Biochemist: How does a binder grip loops full of proline and glycine, with few backbone NH groups to offer and arginines scattered among them? That is the site on this cyclic nucleotide-binding domain-containing protein from Euzebya, and the binder is a 94-residue minibinder.

The target sequence is: MRDAITAPDDLRPSTCLRIGLTLDEALAPPVLPIPLDPSEVDVARRMFTIVSVTDGDRLAVPGPPSPRAFVIVSGRAVASRPGHRDLVISRGTTIGLRCMRQRRIQLRTVHALTDMQLLLIRCSAADQLDAALPRLATALDRCVDGACS

The starting binder is: MKEEIKKLKEELKEILEKVKGEISPEAYDYLKSVFEKFVELTKKKDFPLEKIAKNPPDFKNSKDLDIYIEFWQKLYGLYLKVLDEEDFEEIFKN

Folding the sequences together gives this model.
């Protein structure tokens, strides 16, 4: 939790909707692109955490891949790049995961437009996705990514 | 490989010299600092690149961002090549 993109003390549930999902509820469609069987859920619990961010928080910046990436559980964000059309992104979109996995730089700034819940995955866990959760890894590579596409 | 790494290092230095005065002073100072810290990274190999990449400036226009992107594409490419070299200290002596 201390590695959340916002200040650690700002992760209290009091800043978000009380309809927030538990980790197990978020580890399913439409947050994830495919359903997971029980053994896959057990693995995913060890790789993902659920975190909250506040309206206006910066989730990604242009530059090298971040050590942390996200899947949007709830809320909306904007991905922007000067001279290009803004993209509004929401549930099921990844932020920085493709950059991290493909070793490509991030091209956009991503800001929260609302309070949001996110699945967080660190680069160390993401490096193990192909071996640990191959079906999910393949499906996540097809998701829209707000930071690098 | 070692010659390609030296060439990339010189290209990054040339970018910094050419963009001084062409981009905002904040953006220039940031890129200069990143390059200088990258040189220190090659001496220890324990300095993660994301730590020196923290807190980029806000980009005021597409020109600053395009130069920032070009710089990072080259630096990140160089970083990946340096990680694969066994004896890269000699590359950065000059």
């Amino acid at each position: 939790m201390r590695d959340a993109i916002t200040a650690p003390d700002d992760l209290r549930p009091s800043t978000c909707l009380r309809i927030g999902l538990t980790l197990d509820e978020a580890l399913a469609p439409p947050v994830l692109p495919i359903p997971l069987d029980p053994s896959e859920v057990d693995v995913a619990r060890r790789m993902f955490t659920i975190v909250s961010v506040t309206d206006g928080d910066r989730l990604a910046v242009p530059g090298p891949p971040s050590p942390r990436a996200f899947v949007i559980v709830s809320g909306r964000a904007v991905a922007s790049r000067p001279g290009h059309r803004d993209l509004v992104i929401s549930r099921g979109t990844t932020i920085g995961l493709r950059c991290m996995r493909q070793r490509r730089i991030q091209l956009r700034t991503v800001h929260a437009l609302t309070d949001m819940q996110l699945l967080l995955i660190r680069c160390s866990a993401a490096d193990q996705l192909d071996a640990a959760l191959p079906r999910l890894a393949t499906a996540l590579d097809r998701c829209v990514d707000g930071a690098c596409s | 490989m070692k010659e390609e790494i030296k060439k990339l290092k010189e290209e990054l230095k040339e970018i910094l010299e050419k963009v001084k005065g062409e981009i905002s002073p904040e953006a220039y100072d940031y890129l200069k600092s990143v390059f200088e810290k990258f040189v220190e990274l090659t001496k220890k190999k324990d300095f993660p690149l994301e730590k020196i990449a923290k807190n980029p400036p806000d980009f005021k226009n597409s020109k600053d961002l395009d130069i920032y992107i070009e710089f990072w594409q080259k630096l990140y490419g160089l970083y990946l090549k340096v990680l694969d070299e066994e004896d890269f200290e000699e590359i950065f002596k000059n």

Structural biologist: Proline rings offer nonpolar surface, backbone carbonyls accept hydrogen bonds, and arginine has a greasy stem beneath its charge. The binder's third helix and the following loop lie along the target's Val61 to Pro67, while its fourth helix also reaches the loops around target Pro82 and Ile105. Every structure and binding effect here is computed, not measured.

Biochemist: The first trial is Y68M+Q73K. Binder Tyr68 lies against target Pro62 and Gly63 and hydrogen-bonds to the Pro62 backbone, while Gln73 touches target Ile105. What happens?

Structural biologist: Predicted binding is weaker, and no reliable complex emerges. Methionine cannot replace the hydroxyl's bond, and lysine brings positive charge to an arginine-rich site, so either could be responsible.

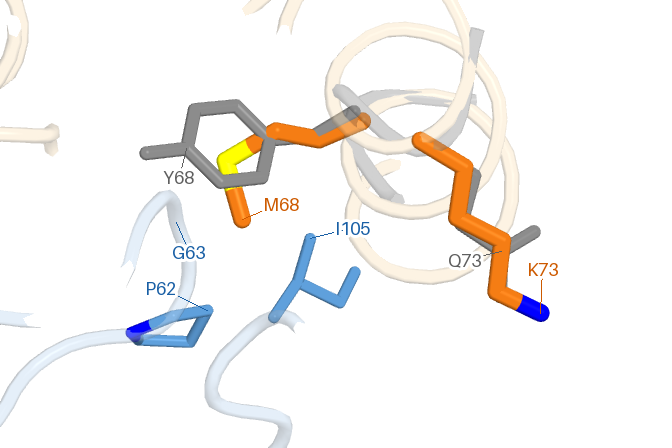
Y68M+Q73K near target Pro62, Gly63 and Ile105, with old side chains gray, new ones orange and target residues blue. Throughout, dashed lines are the polar contacts of just the one model drawn; the text counts only contacts that most of the models share.

Biochemist: What about L65Y? Leu65, on the binder's fourth helix, rests against target Pro62, Arg81 and Pro82.

Structural biologist: Predicted affinity is higher, and this becomes the parent sequence. Tyrosine keeps all three contacts and adds a hydrogen bond to the backbone of target Leu107, probably anchoring the ring among the loops.

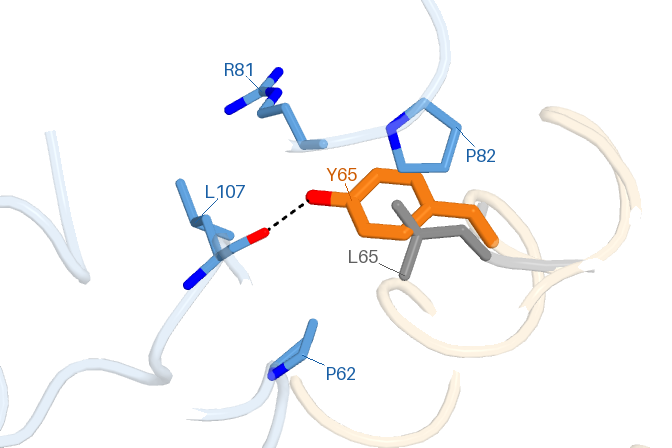
L65Y with target Pro62, Arg81, Pro82 and Leu107.

Biochemist: Then S62V+D84E, on the same helix? Binder Ser62 grazes target Pro82 and Gly83, and Asp84 only brushes target Arg103.

Structural biologist: The pair is favored by the calculation, and both are carried forward. Val62 settles against target Pro82, which binder Phe59 now reaches too, while Glu84 has no stable partner. Better nonpolar cover for the proline is a plausible reason, though the two mutations cannot be separated.

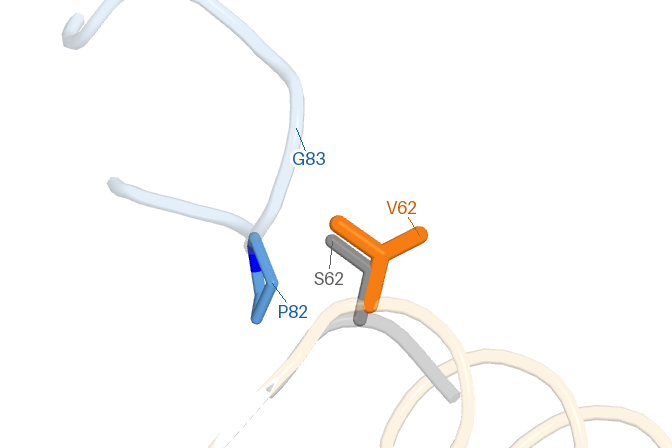
S62V beside target Pro82 and Gly83.

Biochemist: Binder Trp72, also on the fourth helix, covers target Gly63 and Pro64. How does W72Y fare?

Structural biologist: The modelled interaction gets much weaker. Tyrosine keeps Pro64 but loses Gly63, and binder Phe59 comes off target Pro62 and Pro82. Glycine leaves the backbone exposed, and the broad indole may lie across it better than a phenol does.

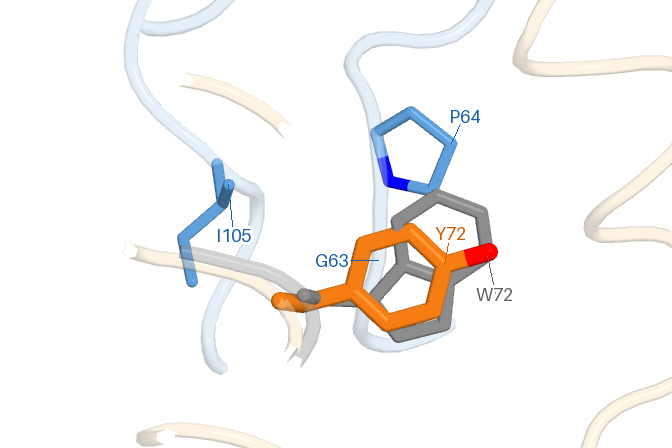
W72Y with target Gly63, Pro64 and Ile105.

Biochemist: Y65L restores the starting residue. In the parent sequence, Tyr65 touches target Pro62, Arg81 and Pro82, with hydrogen bonds to Arg81 and the Leu107 backbone. What follows?

Structural biologist: Predicted affinity is far lower. Leucine loses both bonds and the Pro62 contact. Binder Phe59 and Val62 also leave their prolines, although Tyr68 picks up target Gly63. The tyrosine seems to hold its neighbors in place as well.

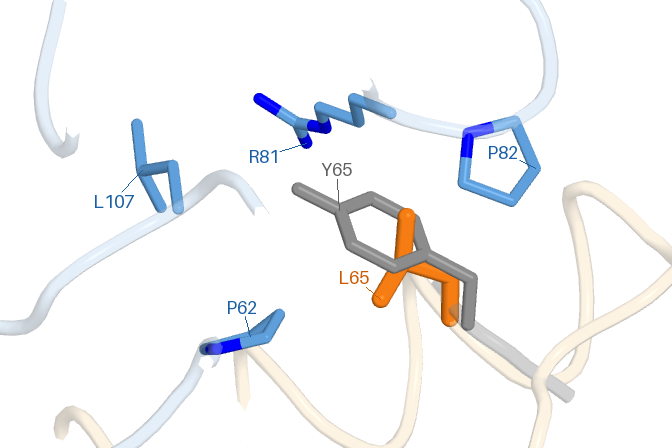
Y65L among target Pro62, Arg81, Pro82 and Leu107.

Biochemist: Further along that helix, Tyr76 meets target Pro65, Arg103, Arg104 and Ile105. What does Y76F do?

Structural biologist: Predicted binding is essentially unchanged, so the parent sequence stays. Phenylalanine keeps all four contacts, suggesting that the hydroxyl adds little here.

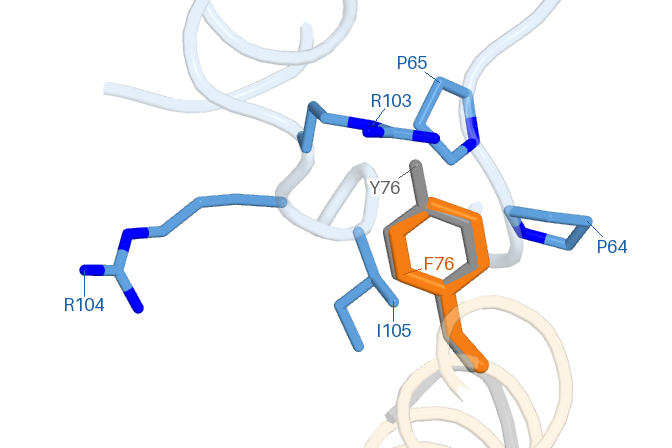
Y76F with target Pro64, Pro65, Arg103, Arg104 and Ile105.

Biochemist: And Y76L, which replaces the ring against those four residues with a branched chain?

Structural biologist: It performs about equally in silico and is not adopted. Leucine holds target Pro65, Arg104 and Ile105 but misses Arg103. Binder Ile69 loses target Ile105, and Tyr68 gains target Gly63. Nonpolar bulk apparently suffices without aromaticity.

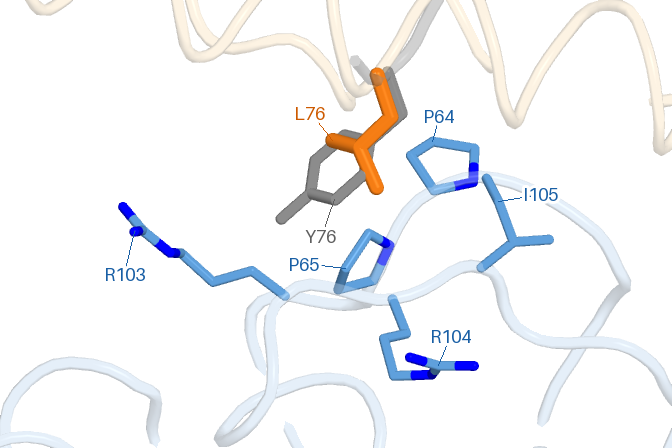
Y76L beside target Pro64, Pro65, Arg103, Arg104 and Ile105.

Biochemist: Next is E50D+F59W. Glu50, on the binder's third helix, touches target Pro67, and Phe59, in the loop, contacts target Pro62 and Pro82.

Structural biologist: This is strongly disfavored by the calculation, which cannot place the binder with any certainty. Aspartate may be too short, or tryptophan too large between the prolines, but neither is tested alone.

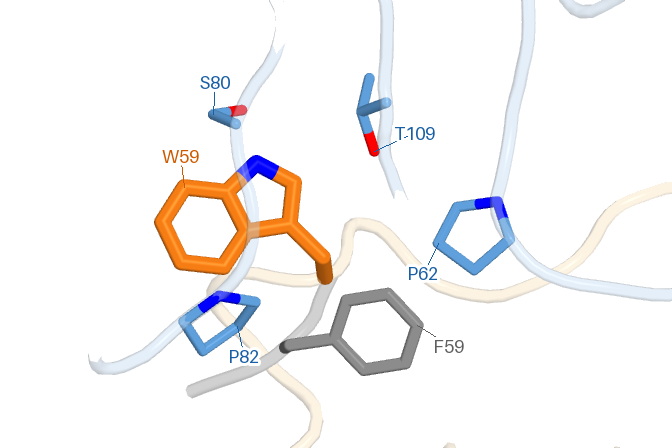
F59W, with the variant overlaid on the earlier design's pose, near target Pro62, Ser80, Pro82 and Thr109.

Biochemist: What of Y76A, leaving a methyl group where tyrosine meets target Pro65 and Arg103 through Ile105?

Structural biologist: Predicted binding is much weaker, with no dependable binding mode. Since phenylalanine and leucine are tolerated, the likely problem is size: alanine would be too short to bridge the two target loops.

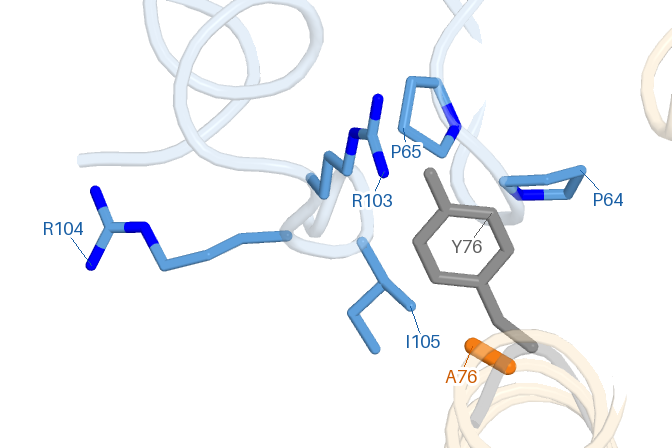
Y76A with target Pro64, Pro65, Arg103, Arg104 and Ile105.

Biochemist: Consider F59P+Y65L. Both old binder rings touch target Pro62 and Pro82, and Tyr65 also bonds to target Arg81 and Leu107.

Structural biologist: The variant underperforms heavily in silico, and its docking is too uncertain to describe. Y65L alone already carries a large predicted penalty, so this says little about proline in the binder's loop.

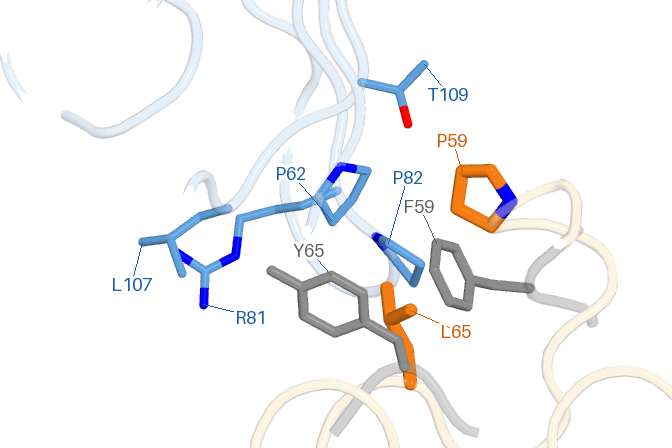
F59P+Y65L, with the variant superposed on the earlier design's pose, near target Pro62, Arg81, Pro82, Leu107 and Thr109.

Biochemist: Lys54, in the binder's loop, has no lasting contact with the target. What comes of K54Y?

Structural biologist: Predicted affinity hardly moves, and lysine stays. The tyrosine does reach target Pro64, but binder Leu49, Ala53 and Trp72 already cover that proline, which may make it redundant.

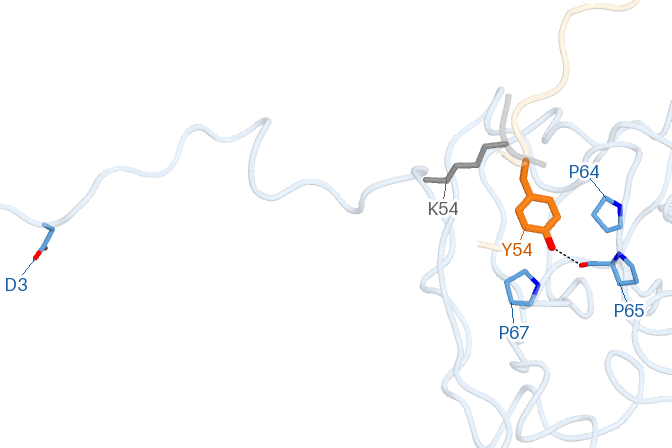
K54Y with target Asp3, Pro64, Pro65 and Pro67.

Biochemist: How about F59Y+Y76W? Binder Phe59 sits on target Pro62 and Pro82, and Tyr76 on target Pro65 and Arg103 through Ile105.

Structural biologist: The modelled interaction becomes far weaker, despite new contacts. Tyr59 trades Pro82 for target Val61 and Thr109 and bonds to the Pro62 backbone. Trp76 adds target Pro64 and a bond to the Arg103 backbone. However, binder Val62 leaves Pro82, Tyr65 loses its bond to Arg81, and Tyr68 loses its bond to Pro62. One or both larger side chains may displace the existing anchors.

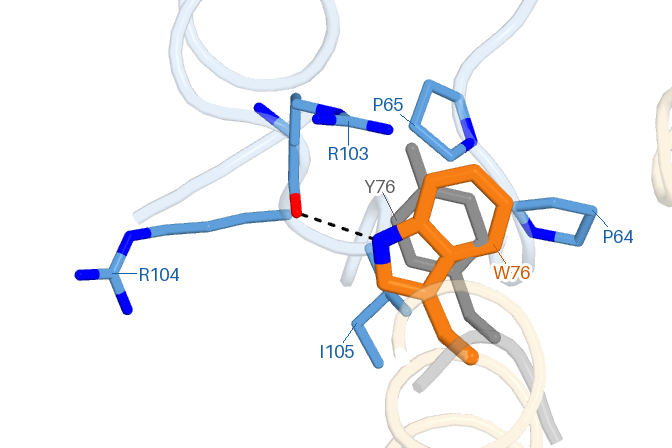
Y76W against target Pro64, Pro65, Arg103, Arg104 and Ile105.

Biochemist: Ala27, on the binder's second helix, makes no regular contact with the target. What is the effect of A27I?

Structural biologist: It outperforms the parent sequence in silico and takes its place. Isoleucine makes no regular target contact either, so the interface does not explain the gain. Firmer packing within the binder is only a guess.

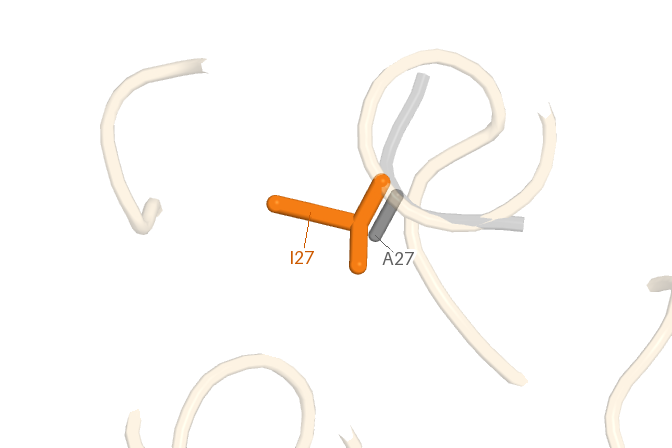
A27I, with no target residue close enough to be drawn.

Biochemist: And F59I+F88Y? Phe59 contacts target Pro62 and Pro82, while Phe88, on the binder's fourth helix, has no consistent target partner.

Structural biologist: Predicted binding stays about level, and neither is kept. Ile59 merely skims Pro82, and Tyr88 still has no partner. Unless Tyr88 compensates, the ring at binder position 59 looks less important than its contacts suggest.

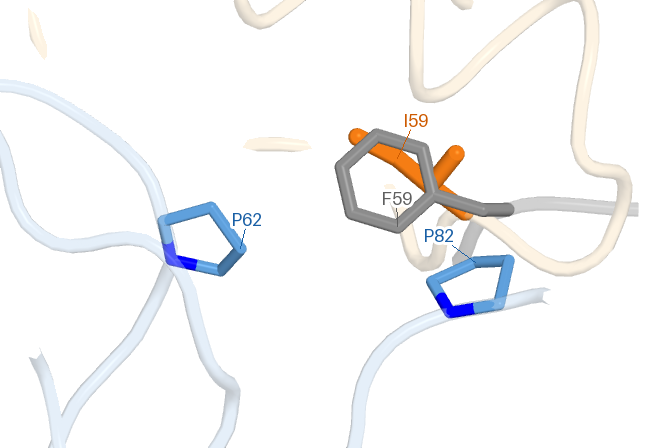
F59I near target Pro62 and Pro82.

Biochemist: What happens with Y68N+W72F? Binder Tyr68 touches target Pro62 and bonds to its backbone, and Trp72 covers target Gly63 and Pro64.

Structural biologist: The calculation disfavors it. Asn68 scarcely reaches Pro62 and makes no bond, whereas Phe72 keeps Gly63 and Pro64 and adds target Ile105. That points toward the loss of Tyr68, although the smaller ring could contribute.

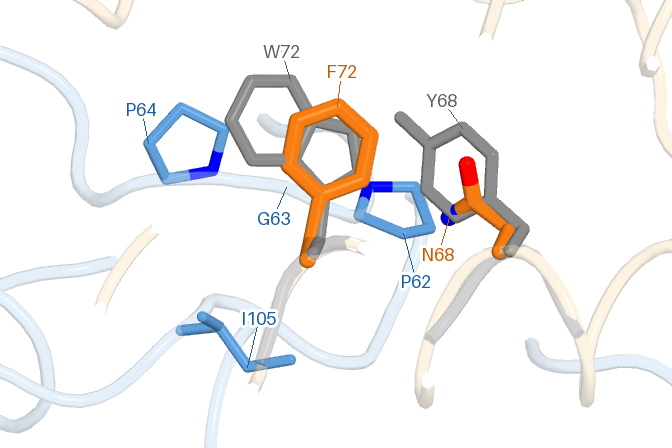
Y68N+W72F with target Pro62, Gly63, Pro64 and Ile105.

Biochemist: And Y65W, where the binder's tyrosine touches target Pro62, Arg81 and Pro82 and bonds to Arg81 and Leu107?

Structural biologist: Predicted affinity is lower. Tryptophan lies against Arg81, Pro82 and Leu107, but loses Pro62 and both hydrogen bonds. Like leucine, it lacks the well-placed hydroxyl that this position seems to reward.

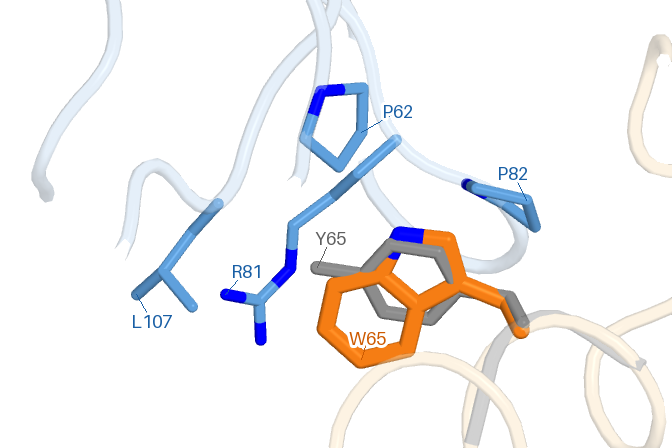
Y65W among target Pro62, Arg81, Pro82 and Leu107.

Biochemist: Which design comes out best overall?

Structural biologist: The one carrying A27I+S62V+L65Y+D84E. Its predicted binding is far stronger than the start's, and its interface is modelled with confidence.

Its sequence is: MKEEIKKLKEELKEILEKVKGEISPEIYDYLKSVFEKFVELTKKKDFPLEKIAKNPPDFKNVKDYDIYIEFWQKLYGLYLKVLEEEDFEEIFKN

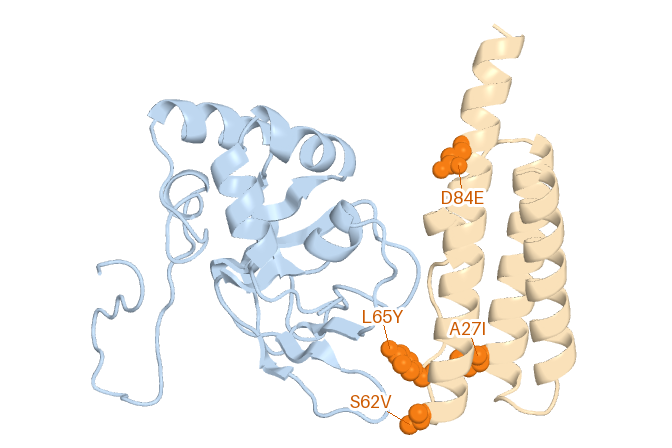
The whole final complex, with the target pale blue, the binder pale orange and side chains that differ from the start as orange spheres.

Biochemist: So what does this target want from a binder?

Structural biologist: The predictions favor broad nonpolar cover over its prolines, pinned by a few hydrogen bonds, mostly from the binder's fourth helix. They favor tyrosine at binder position 65, bonding to target Arg81 and the Leu107 backbone, and tryptophan at 72, across target Gly63 and Pro64. Position 76 needs a sizeable hydrophobic side chain, with tyrosine, phenylalanine and leucine about equal. Tyr68, bonding to the target's Pro62 backbone, and Val62, against target Pro82, look useful, though each is only changed in pairs. Ile27 is favored for reasons the contacts do not show.

The calculations argue against leucine or tryptophan at binder position 65, tyrosine at 72 and alanine at 76. They also discourage enlarging 59 and 76 together: extra contacts appear to be a poor trade when established hydrogen bonds are lost.